# Variants of an antibody Fv against an RNase H type-1 domain-containing protein

The target was an RNase H type-1 domain-containing protein from Cyanobacteriota.

Target sequence, possibly a single domain: MIFNDLPGAEVVLPGLSDLQSGESNTIGALLIAIAATRLTEAGLDIQKYHLVSEPELTLYARLQDERQDAYPHYNALLNRLNSFCNALELNYKYKPSNNALEPGDTYYGKKYNA

Starting Fv, numbered sequentially along each chain: VH: QVQLQESGPGLVKPSETLSLTCTVSGFSNIFYSWHWVRQAPGKGLEWLGVILVYLRTHYNTPFTSRLTISVDTSKNQFSLKLSSVTAADTAVYYCARAYYTPFDHWGQGTLVTVSS VL: EIVLTQSPDFQSVTPKEKVTITCRASQSVGNFLHWYQQKPDQSPKLLIKHASTLESGIPSRFSGSGSGTDFTLTINSLEAEDAATYYCQQFVNKIATFGQGTKLEIK

A model of the two together, with the target as the first chain:
Amino acid sequence: MIFNDLPGAEVVLPGLSDLQSGESNTIGALLIAIAATRLTEAGLDIQKYHLVSEPELTLYARLQDERQDAYPHYNALLNRLNSFCNALELNYKYKPSNNALEPGDTYYGKKYNA
Amino acid sequence: QVQLQESGPGLVKPSETLSLTCTVSGFSNIFYSWHWVRQAPGKGLEWLGVILVYLRTHYNTPFTSRLTISVDTSKNQFSLKLSSVTAADTAVYYCARAYYTPFDHWGQGTLVTVSS
Amino acid sequence: EIVLTQSPDFQSVTPKEKVTITCRASQSVGNFLHWYQQKPDQSPKLLIKHASTLESGIPSRFSGSGSGTDFTLTINSLEAEDAATYYCQQFVNKIATFGQGTKLEIK
Repeated sequence: MIFNDLPGAEVVLPGLSDLQSGESNTIGALLIAIAATRLTEAGLDIQKYHLVSEPELTLYARLQDERQDAYPHYNALLNRLNSFCNALELNYKYKPSNNALEPGDTYYGKKYNA
Repeated sequence: QVQLQESGPGLVKPSETLSLTCTVSGFSNIFYSWHWVRQAPGKGLEWLGVILVYLRTHYNTPFTSRLTISVDTSKNQFSLKLSSVTAADTAVYYCARAYYTPFDHWGQGTLVTVSS
Repeated sequence: EIVLTQSPDFQSVTPKEKVTITCRASQSVGNFLHWYQQKPDQSPKLLIKHASTLESGIPSRFSGSGSGTDFTLTINSLEAEDAATYYCQQFVNKIATFGQGTKLEIK
């Protein structure tokens, strides 16, 4: 129904918020950068100006600095990101009368005020 | 084309709360951020704050204790409340939309005067 | 807080001349610097985004350059309608700021 309800939204949507406020090096923003091509092809307009050029290496190095379980945590984040992308791509393919996903489409939630 | 329109009282008494609403036509708000900017008479632009996706807010440092920005998605509106106002808060208030960091659309502005 | 300092504060210029306005940031903003035009009694209008990208519908006589801390807005052949106040703006690390403005008048 809305982006908040897709699997992996909990890692993707905070990254989009970070990019919208000029933050390119957060865990969320780096996840967006990793999947930028997939997200764009699935209809999310990802601005390249904000993306770190080597997001996988940057993310892993950051996790190594912050935690002892960097590798399993990195894989968990990528699995959630992949789940979000898979769900989004499936819905994109199920819109035969519209070949592009637009902001404000059926994936936007009504509950942005807490 | 997206349009933004500020509304609210043009006169507010000192120590009271300034309350403004921005109505946005023809949009959805998930990919855009929603900003308040003000301009005192004869002065430059001063950014007040933003509301982002997930209802995240960031406020300019002088306003963190007095400013609240909120959104009502069912009405396509976002709002500003500035408490404990003084004459220094007299300004034209603009709402603006950003796609990522540039402000690509602005309201017409509304003058708010703080006076007894 | 990132302070943006514009130069000059004011300039009186002749039509058809080239005008250059600078913006200097107190710390690096990468290319996250944007330029606005504000005519009297009007709201600001976005001219240039990300230092050098012209916004749709803006005349090609406007251009921007720079990165990091030093930025320039150029009007290559000034027209009378370009009399306005110009602002630079950044939005990095959650807090946006504007330069103090540069007022252009026509001689």

All structures and outcomes were computational predictions, not measurements.

## 1. VL K94P

VL K94P was a probable impairment to binding, so the starting design remained the parent. In CDR-L3, K94 had packed against target E23 and formed a backbone-to-backbone hydrogen bond with target S21. Proline lacks an amide hydrogen and constrains the backbone, which may have disrupted that bond, but the variant could not be placed reliably.

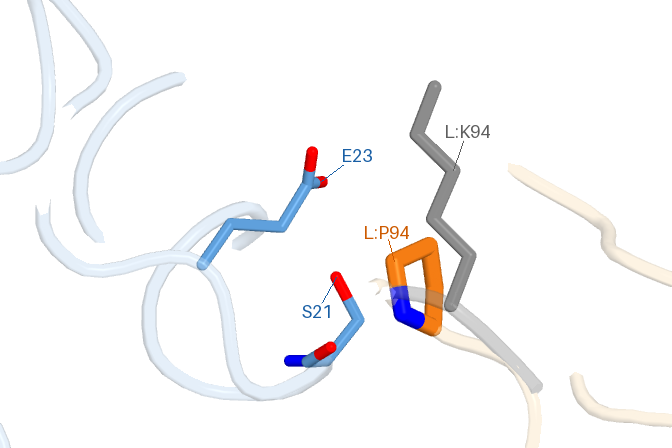
VL K94P overlaid on the parent's pose, with the old side chain gray, the new one orange and target S21 and E23 blue. Each close-up shows one of several predicted models, with close polar atoms joined by dashes; a bond that most other predictions lack is treated as absent in the text.

## 2. VH S33R

The prediction placed VH S33R far below the parent, and the edit was dropped. In CDR-H1, S33 had only grazed target Q20. Arginine may have been too large for this site, although no dependable pose was available to check.

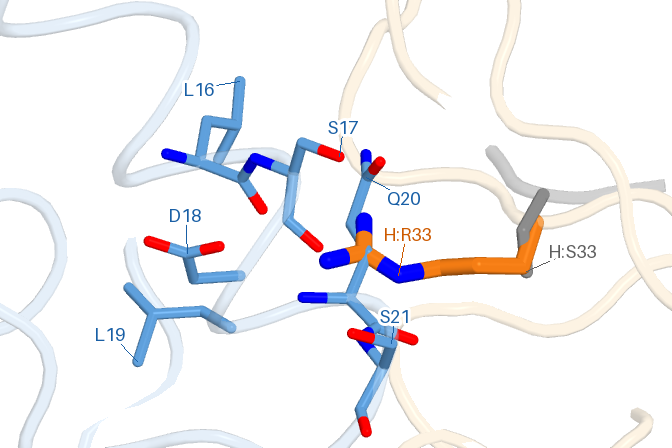
VH S33R overlaid on the parent's pose, beside target L16 through S21.

## 3. VH Y54G

VH Y54G was predicted to enhance affinity greatly and was carried forward. The CDR-H2 tyrosine had rested against target N4 and L13, whereas glycine only brushed target Y112. VH L52 gained packing against target S21, suggesting that removing the ring let the loop settle better along the target helix.

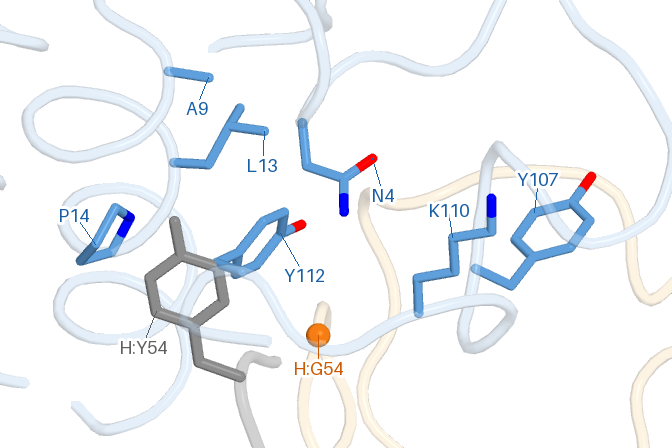
VH Y54G with target N4, L13 and Y112.

## 4. VH T101Y

VH T101Y made predicted binding much weaker and was not kept. In CDR-H3, threonine had contacted target H50. Tyrosine kept that contact, reached target G22 and hydrogen-bonded to target H50 and the L19 backbone. Meanwhile, target Y49 switched hydrogen-bond partners from VL T53 to VL H50. The added contacts did not explain the decline.

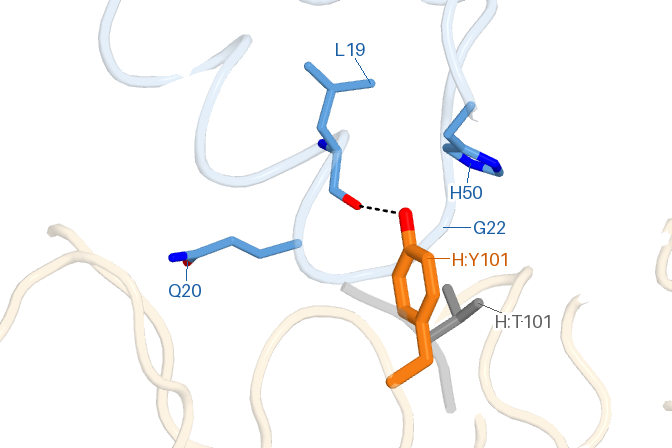
VH T101Y with target L19, G22 and H50.

## 5. VL F32Y

With VL F32Y, the modelled grip tightened, and this variant became the parent. Both CDR-L1 rings lay against target G22 and H50, so the hydroxyl probably acted indirectly. Backbone hydrogen bonds formed from VH F31 to target Q20 and from VL N93 to target S21. VH Y100 gained packing against target I46, while it and VH T101 lost their packing against target H50.

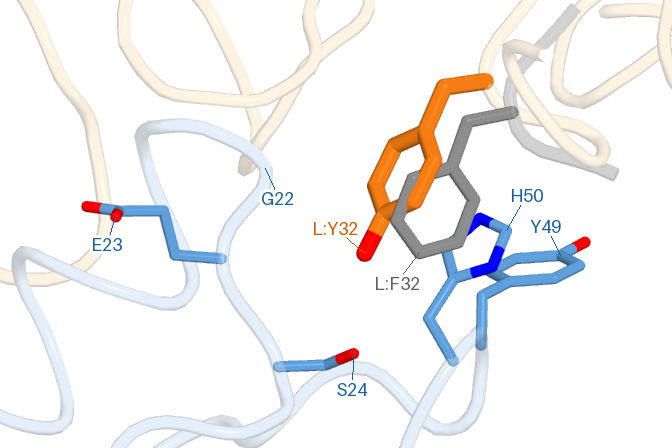
VL F32Y with target G22, Y49 and H50.

## 6. VH I30F and V53D

Together, VH I30F and V53D were predicted to leave the Fv binding less tightly, and neither was kept. At VH 30, phenylalanine extended the packing from target F3 to L16 and L44. VH V53 had covered target L16, S17 and Q20, but aspartate offered only a hydrogen bond to S17. The pose shifted, and VH R56 lost its bonds to target S17 and D18. A charge at a nonpolar contact was a plausible cause, though neither edit was isolated.

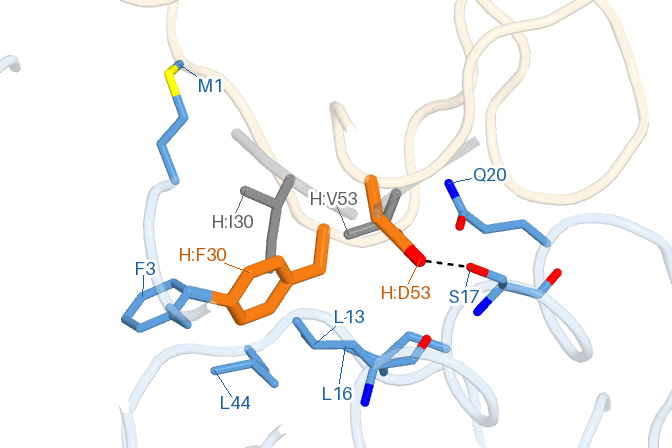
VH I30F and V53D with target F3, L16, S17, Q20 and L44.

## 7. VH F31V and Y99F

VH F31V with Y99F was a probable improvement, and both edits entered the parent. VH F31 had made a backbone hydrogen bond to target Q20; in a shifted pose, valine instead met the hydrophobic target residues F3 and L44. VH F99 retained the tyrosine's packing against target D45 and Q47 without its hydrogen bond to D45. The gain could not be assigned to either edit alone.

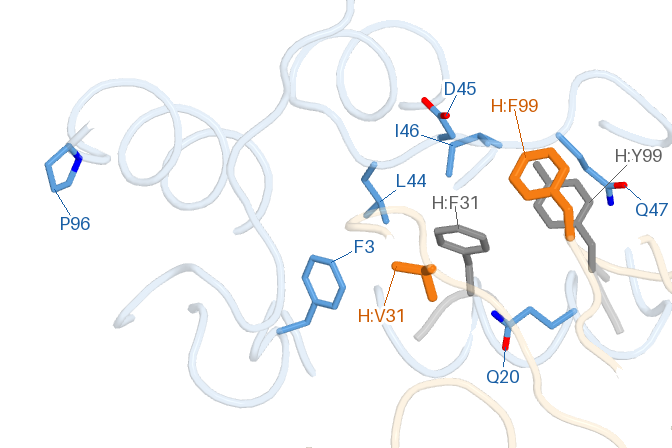
VH F31V and Y99F with target F3, Q20, L44, D45 and Q47.

## 8. VH G54D

Modelling placed VH G54D above the parent, and it was retained. Glycine had made no persistent contact, whereas aspartate packed against target L13 and S17 and hydrogen-bonded to S17 through both backbone and side chain. VH R56 also gained a hydrogen bond to the target P14 backbone. A short polar side chain apparently suited this helix face better than glycine or the bulky tyrosine.

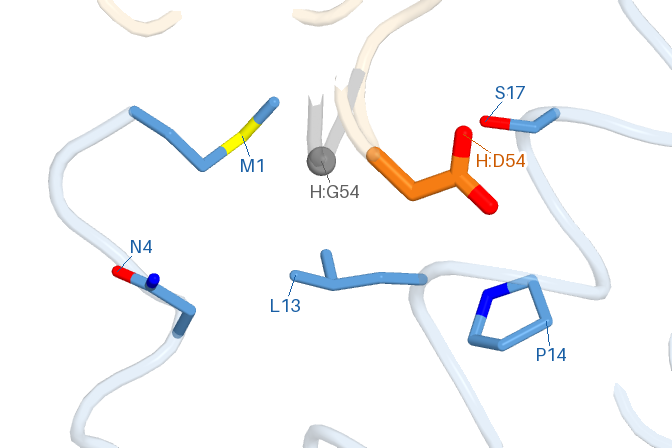
VH G54D with target L13, P14 and S17.

## 9. VH L55V

VH L55V was predicted to preserve affinity, and the parent stood. Neither CDR-H2 residue engaged the target consistently, which probably explained the tolerance. New packing between VH I30 and target D45 brought no evident benefit.

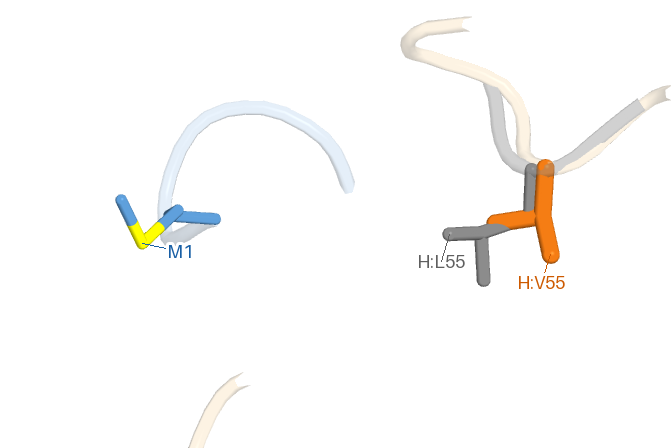
VH L55V with target M1.

## 10. VL N93S

VL N93S made little difference to computed binding and was not adopted. The residue's backbone hydrogen bond moved from the backbone of target G22 to that of S21. Such main-chain pairing presumably depended little on which small polar side chain was present.

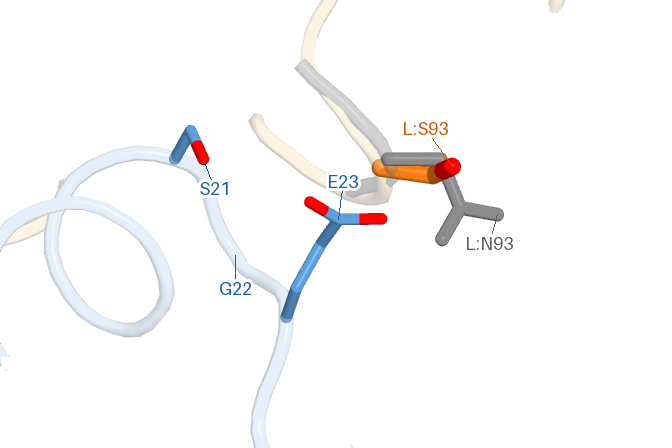
VL N93S with target S21, G22 and E23.

## 11. VH H58Y

The predicted grip of the VH H58Y variant neither tightened nor loosened, so histidine stayed. The larger CDR-H2 ring turned a glancing contact with target S21 into packing, apparently too small a gain to matter.

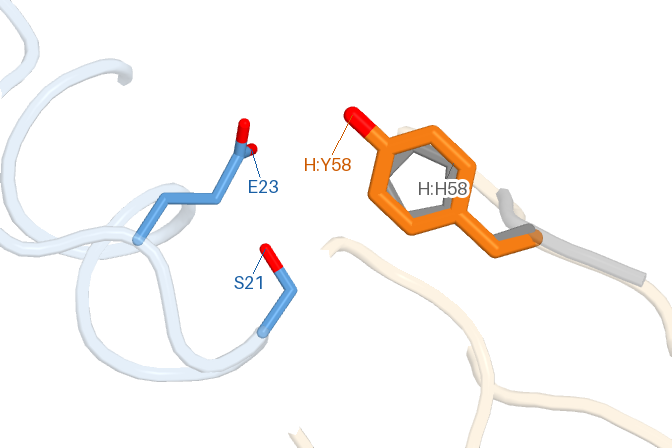
VH H58Y with target S21 and E23.

## 12. VH Y32V

VH Y32V left the Fv binding about as tightly in the model, and the parent was unchanged. Both residues hydrogen-bonded to target Q20 through the backbone, suggesting that this CDR-H1 ring was dispensable.

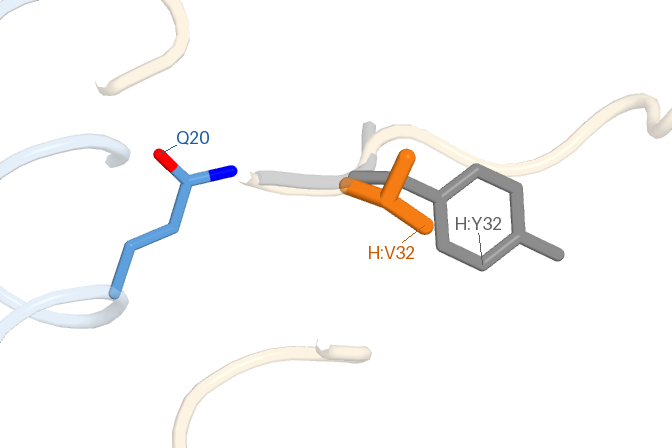
VH Y32V with target Q20.

## 13. VL K94P

On the current parent, VL K94P was again a probable impairment and was discarded. Proline lost both the backbone bond to target S21 and the packing against target E23. Neighbouring VL N93 picked up E23, but VH L52 came away from target Q20 and S21. This supported the inference that proline disturbed the loop's backbone pairing.

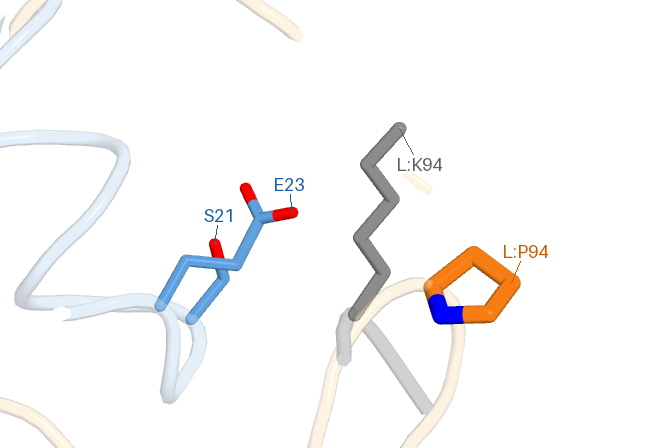
VL K94P with target S21 and E23.

## 14. VH R56Y and VL K94R

The calculation ranked VH R56Y with VL K94R below the parent, and both were dropped. VH R56 had formed a salt bridge with target D18 and a hydrogen bond to the target P14 backbone; tyrosine held no lasting contact. VL R94 still bonded to target S21 and added salt bridges to target D18 and E23, but the pose moved and some VH packing along the helix was lost. Losing R56 may have outweighed the new bridges, though the edits were not separated.

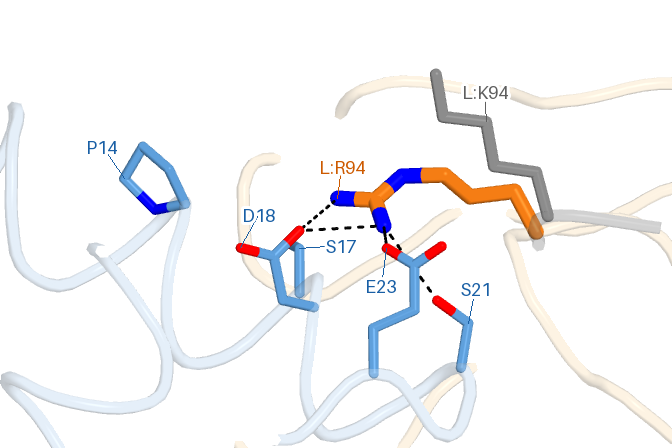
VL K94R, with the parent overlaid on the new pose, beside target D18, S21 and E23.

## 15. VL K94E

VL K94E was predicted to reduce affinity, so lysine was retained. Glutamate preserved the backbone bond to target S21 but put a negative charge near target E23. Repulsion was the likely cause, implying that charge mattered here as well as backbone geometry.

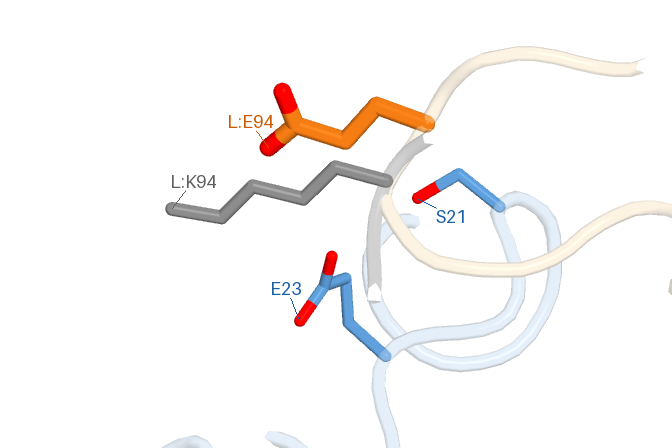
VL K94E with target S21 and E23.

## 16. VH D54T and VL H50I

VH D54T with VL H50I made modelled binding far weaker, and neither was carried forward. Threonine reproduced the aspartate's contacts with target L13 and S17. In CDR-L2, isoleucine stayed against target Y49 but lost the histidine's hydrogen bond to target H50. VH R56 also lost its bond to target P14, and VH L52 its packing against target S21. Either edit, or both, could have been responsible.

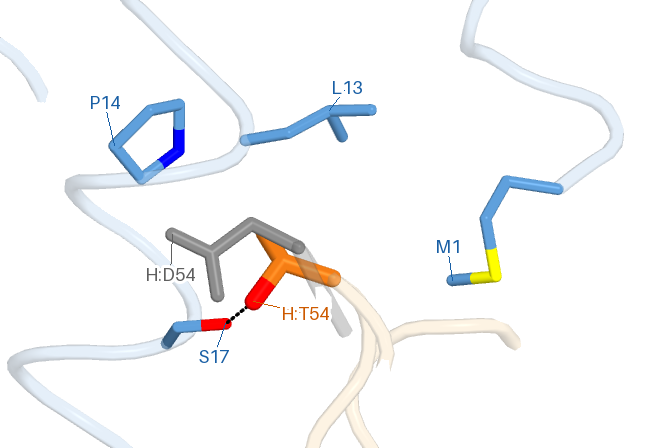
VH D54T with target L13, P14 and S17.

## 17. VH H58Q and Y100T

With VH H58Q and Y100T, the computed grip loosened sharply, and the variant was set aside. VH 58 only skimmed target S21 before and after. VH Y100, however, had nestled among target L19, Q20, I46 and Q47 and hydrogen-bonded to the D45 backbone. Threonine scarcely reached target L19 and Q20, and the pose shifted. Loss of the ring was the likelier cause, although it was not tested alone.

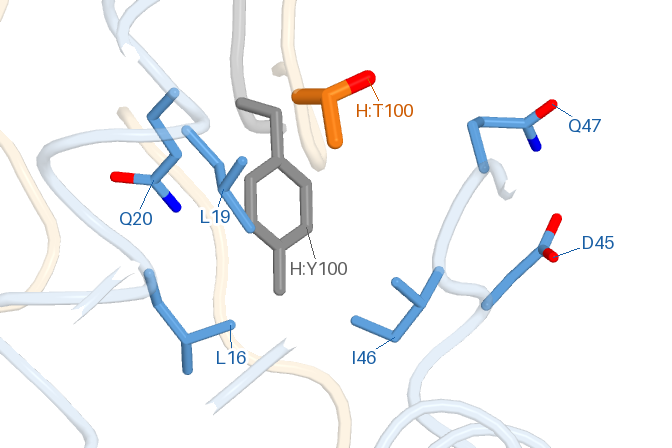
VH Y100T with target L19, Q20, D45, I46 and Q47.

## 18. VH T101V

VH T101V was predicted to leave the Fv binding less tightly and was rejected. Threonine had lightly touched target L19, Q20 and G22, and valine made similarly marginal contact with target L19 and Q47. As the two are close in size, the hydroxyl may have mattered, but the contacts did not show how.

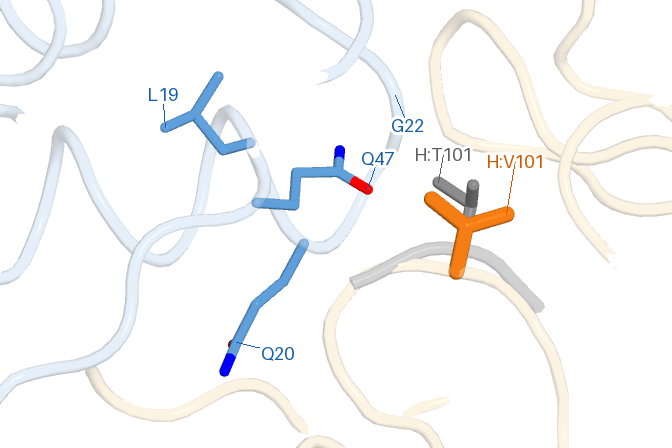
VH T101V with target L19, Q20, G22 and Q47.

## Best design and predicted preferences

The best design carried VH F31V, Y54D (by way of glycine) and Y99F, together with VL F32Y. It ranked far above the start, and its interface was predicted with confidence.

Final sequence: VH: QVQLQESGPGLVKPSETLSLTCTVSGFSNIVYSWHWVRQAPGKGLEWLGVILVDLRTHYNTPFTSRLTISVDTSKNQFSLKLSSVTAADTAVYYCARAFYTPFDHWGQGTLVTVSS VL: EIVLTQSPDFQSVTPKEKVTITCRASQSVGNYLHWYQQKPDQSPKLLIKHASTLESGIPSRFSGSGSGTDFTLTINSLEAEDAATYYCQQFVNKIATFGQGTKLEIK

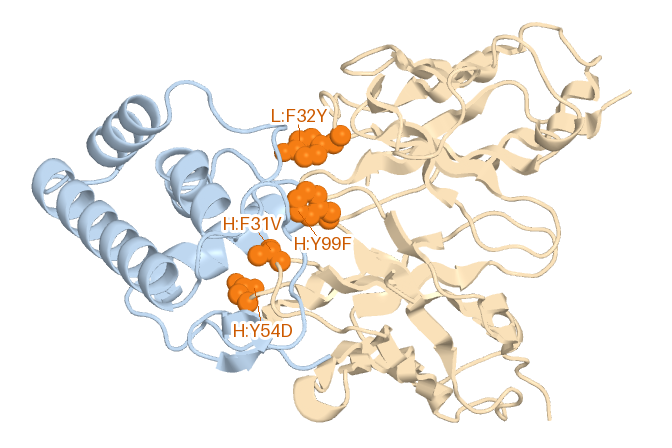
The final complex, with the target pale blue, the binder pale orange and side chains that differ from the start as orange spheres.

The predictions favored a CDR-H2 fitted closely to the target helix spanning L13 to S21. This meant aliphatic VH L52 and V53, a short polar aspartate at VH 54 beside target S17, and VH R56 opposite target D18. VH Y100 bridged that helix and target D45 to Q47 with its ring and hydroxyl. Nonpolar VH V31, against target L16 and L44, and VH F99, against target D45 and Q47, were favored as a pair. In VL, the preferred design set Y32 and H50 against the target's Y49–H50 loop, while K94 supplied a backbone bond to target S21 and a positive charge near target E23.

The predictions disfavored arginine at VH 33, tyrosine at VH 54, tyrosine or valine in place of VH T101, and proline or glutamate at VL 94. Replacing VH V53, R56, D54 or Y100, or VL H50, also appeared risky, on the evidence of paired edits only. The single edits at VH 32, 55 and 58 and VL 93 were tolerated, and added contacts alone did not ensure better predicted binding.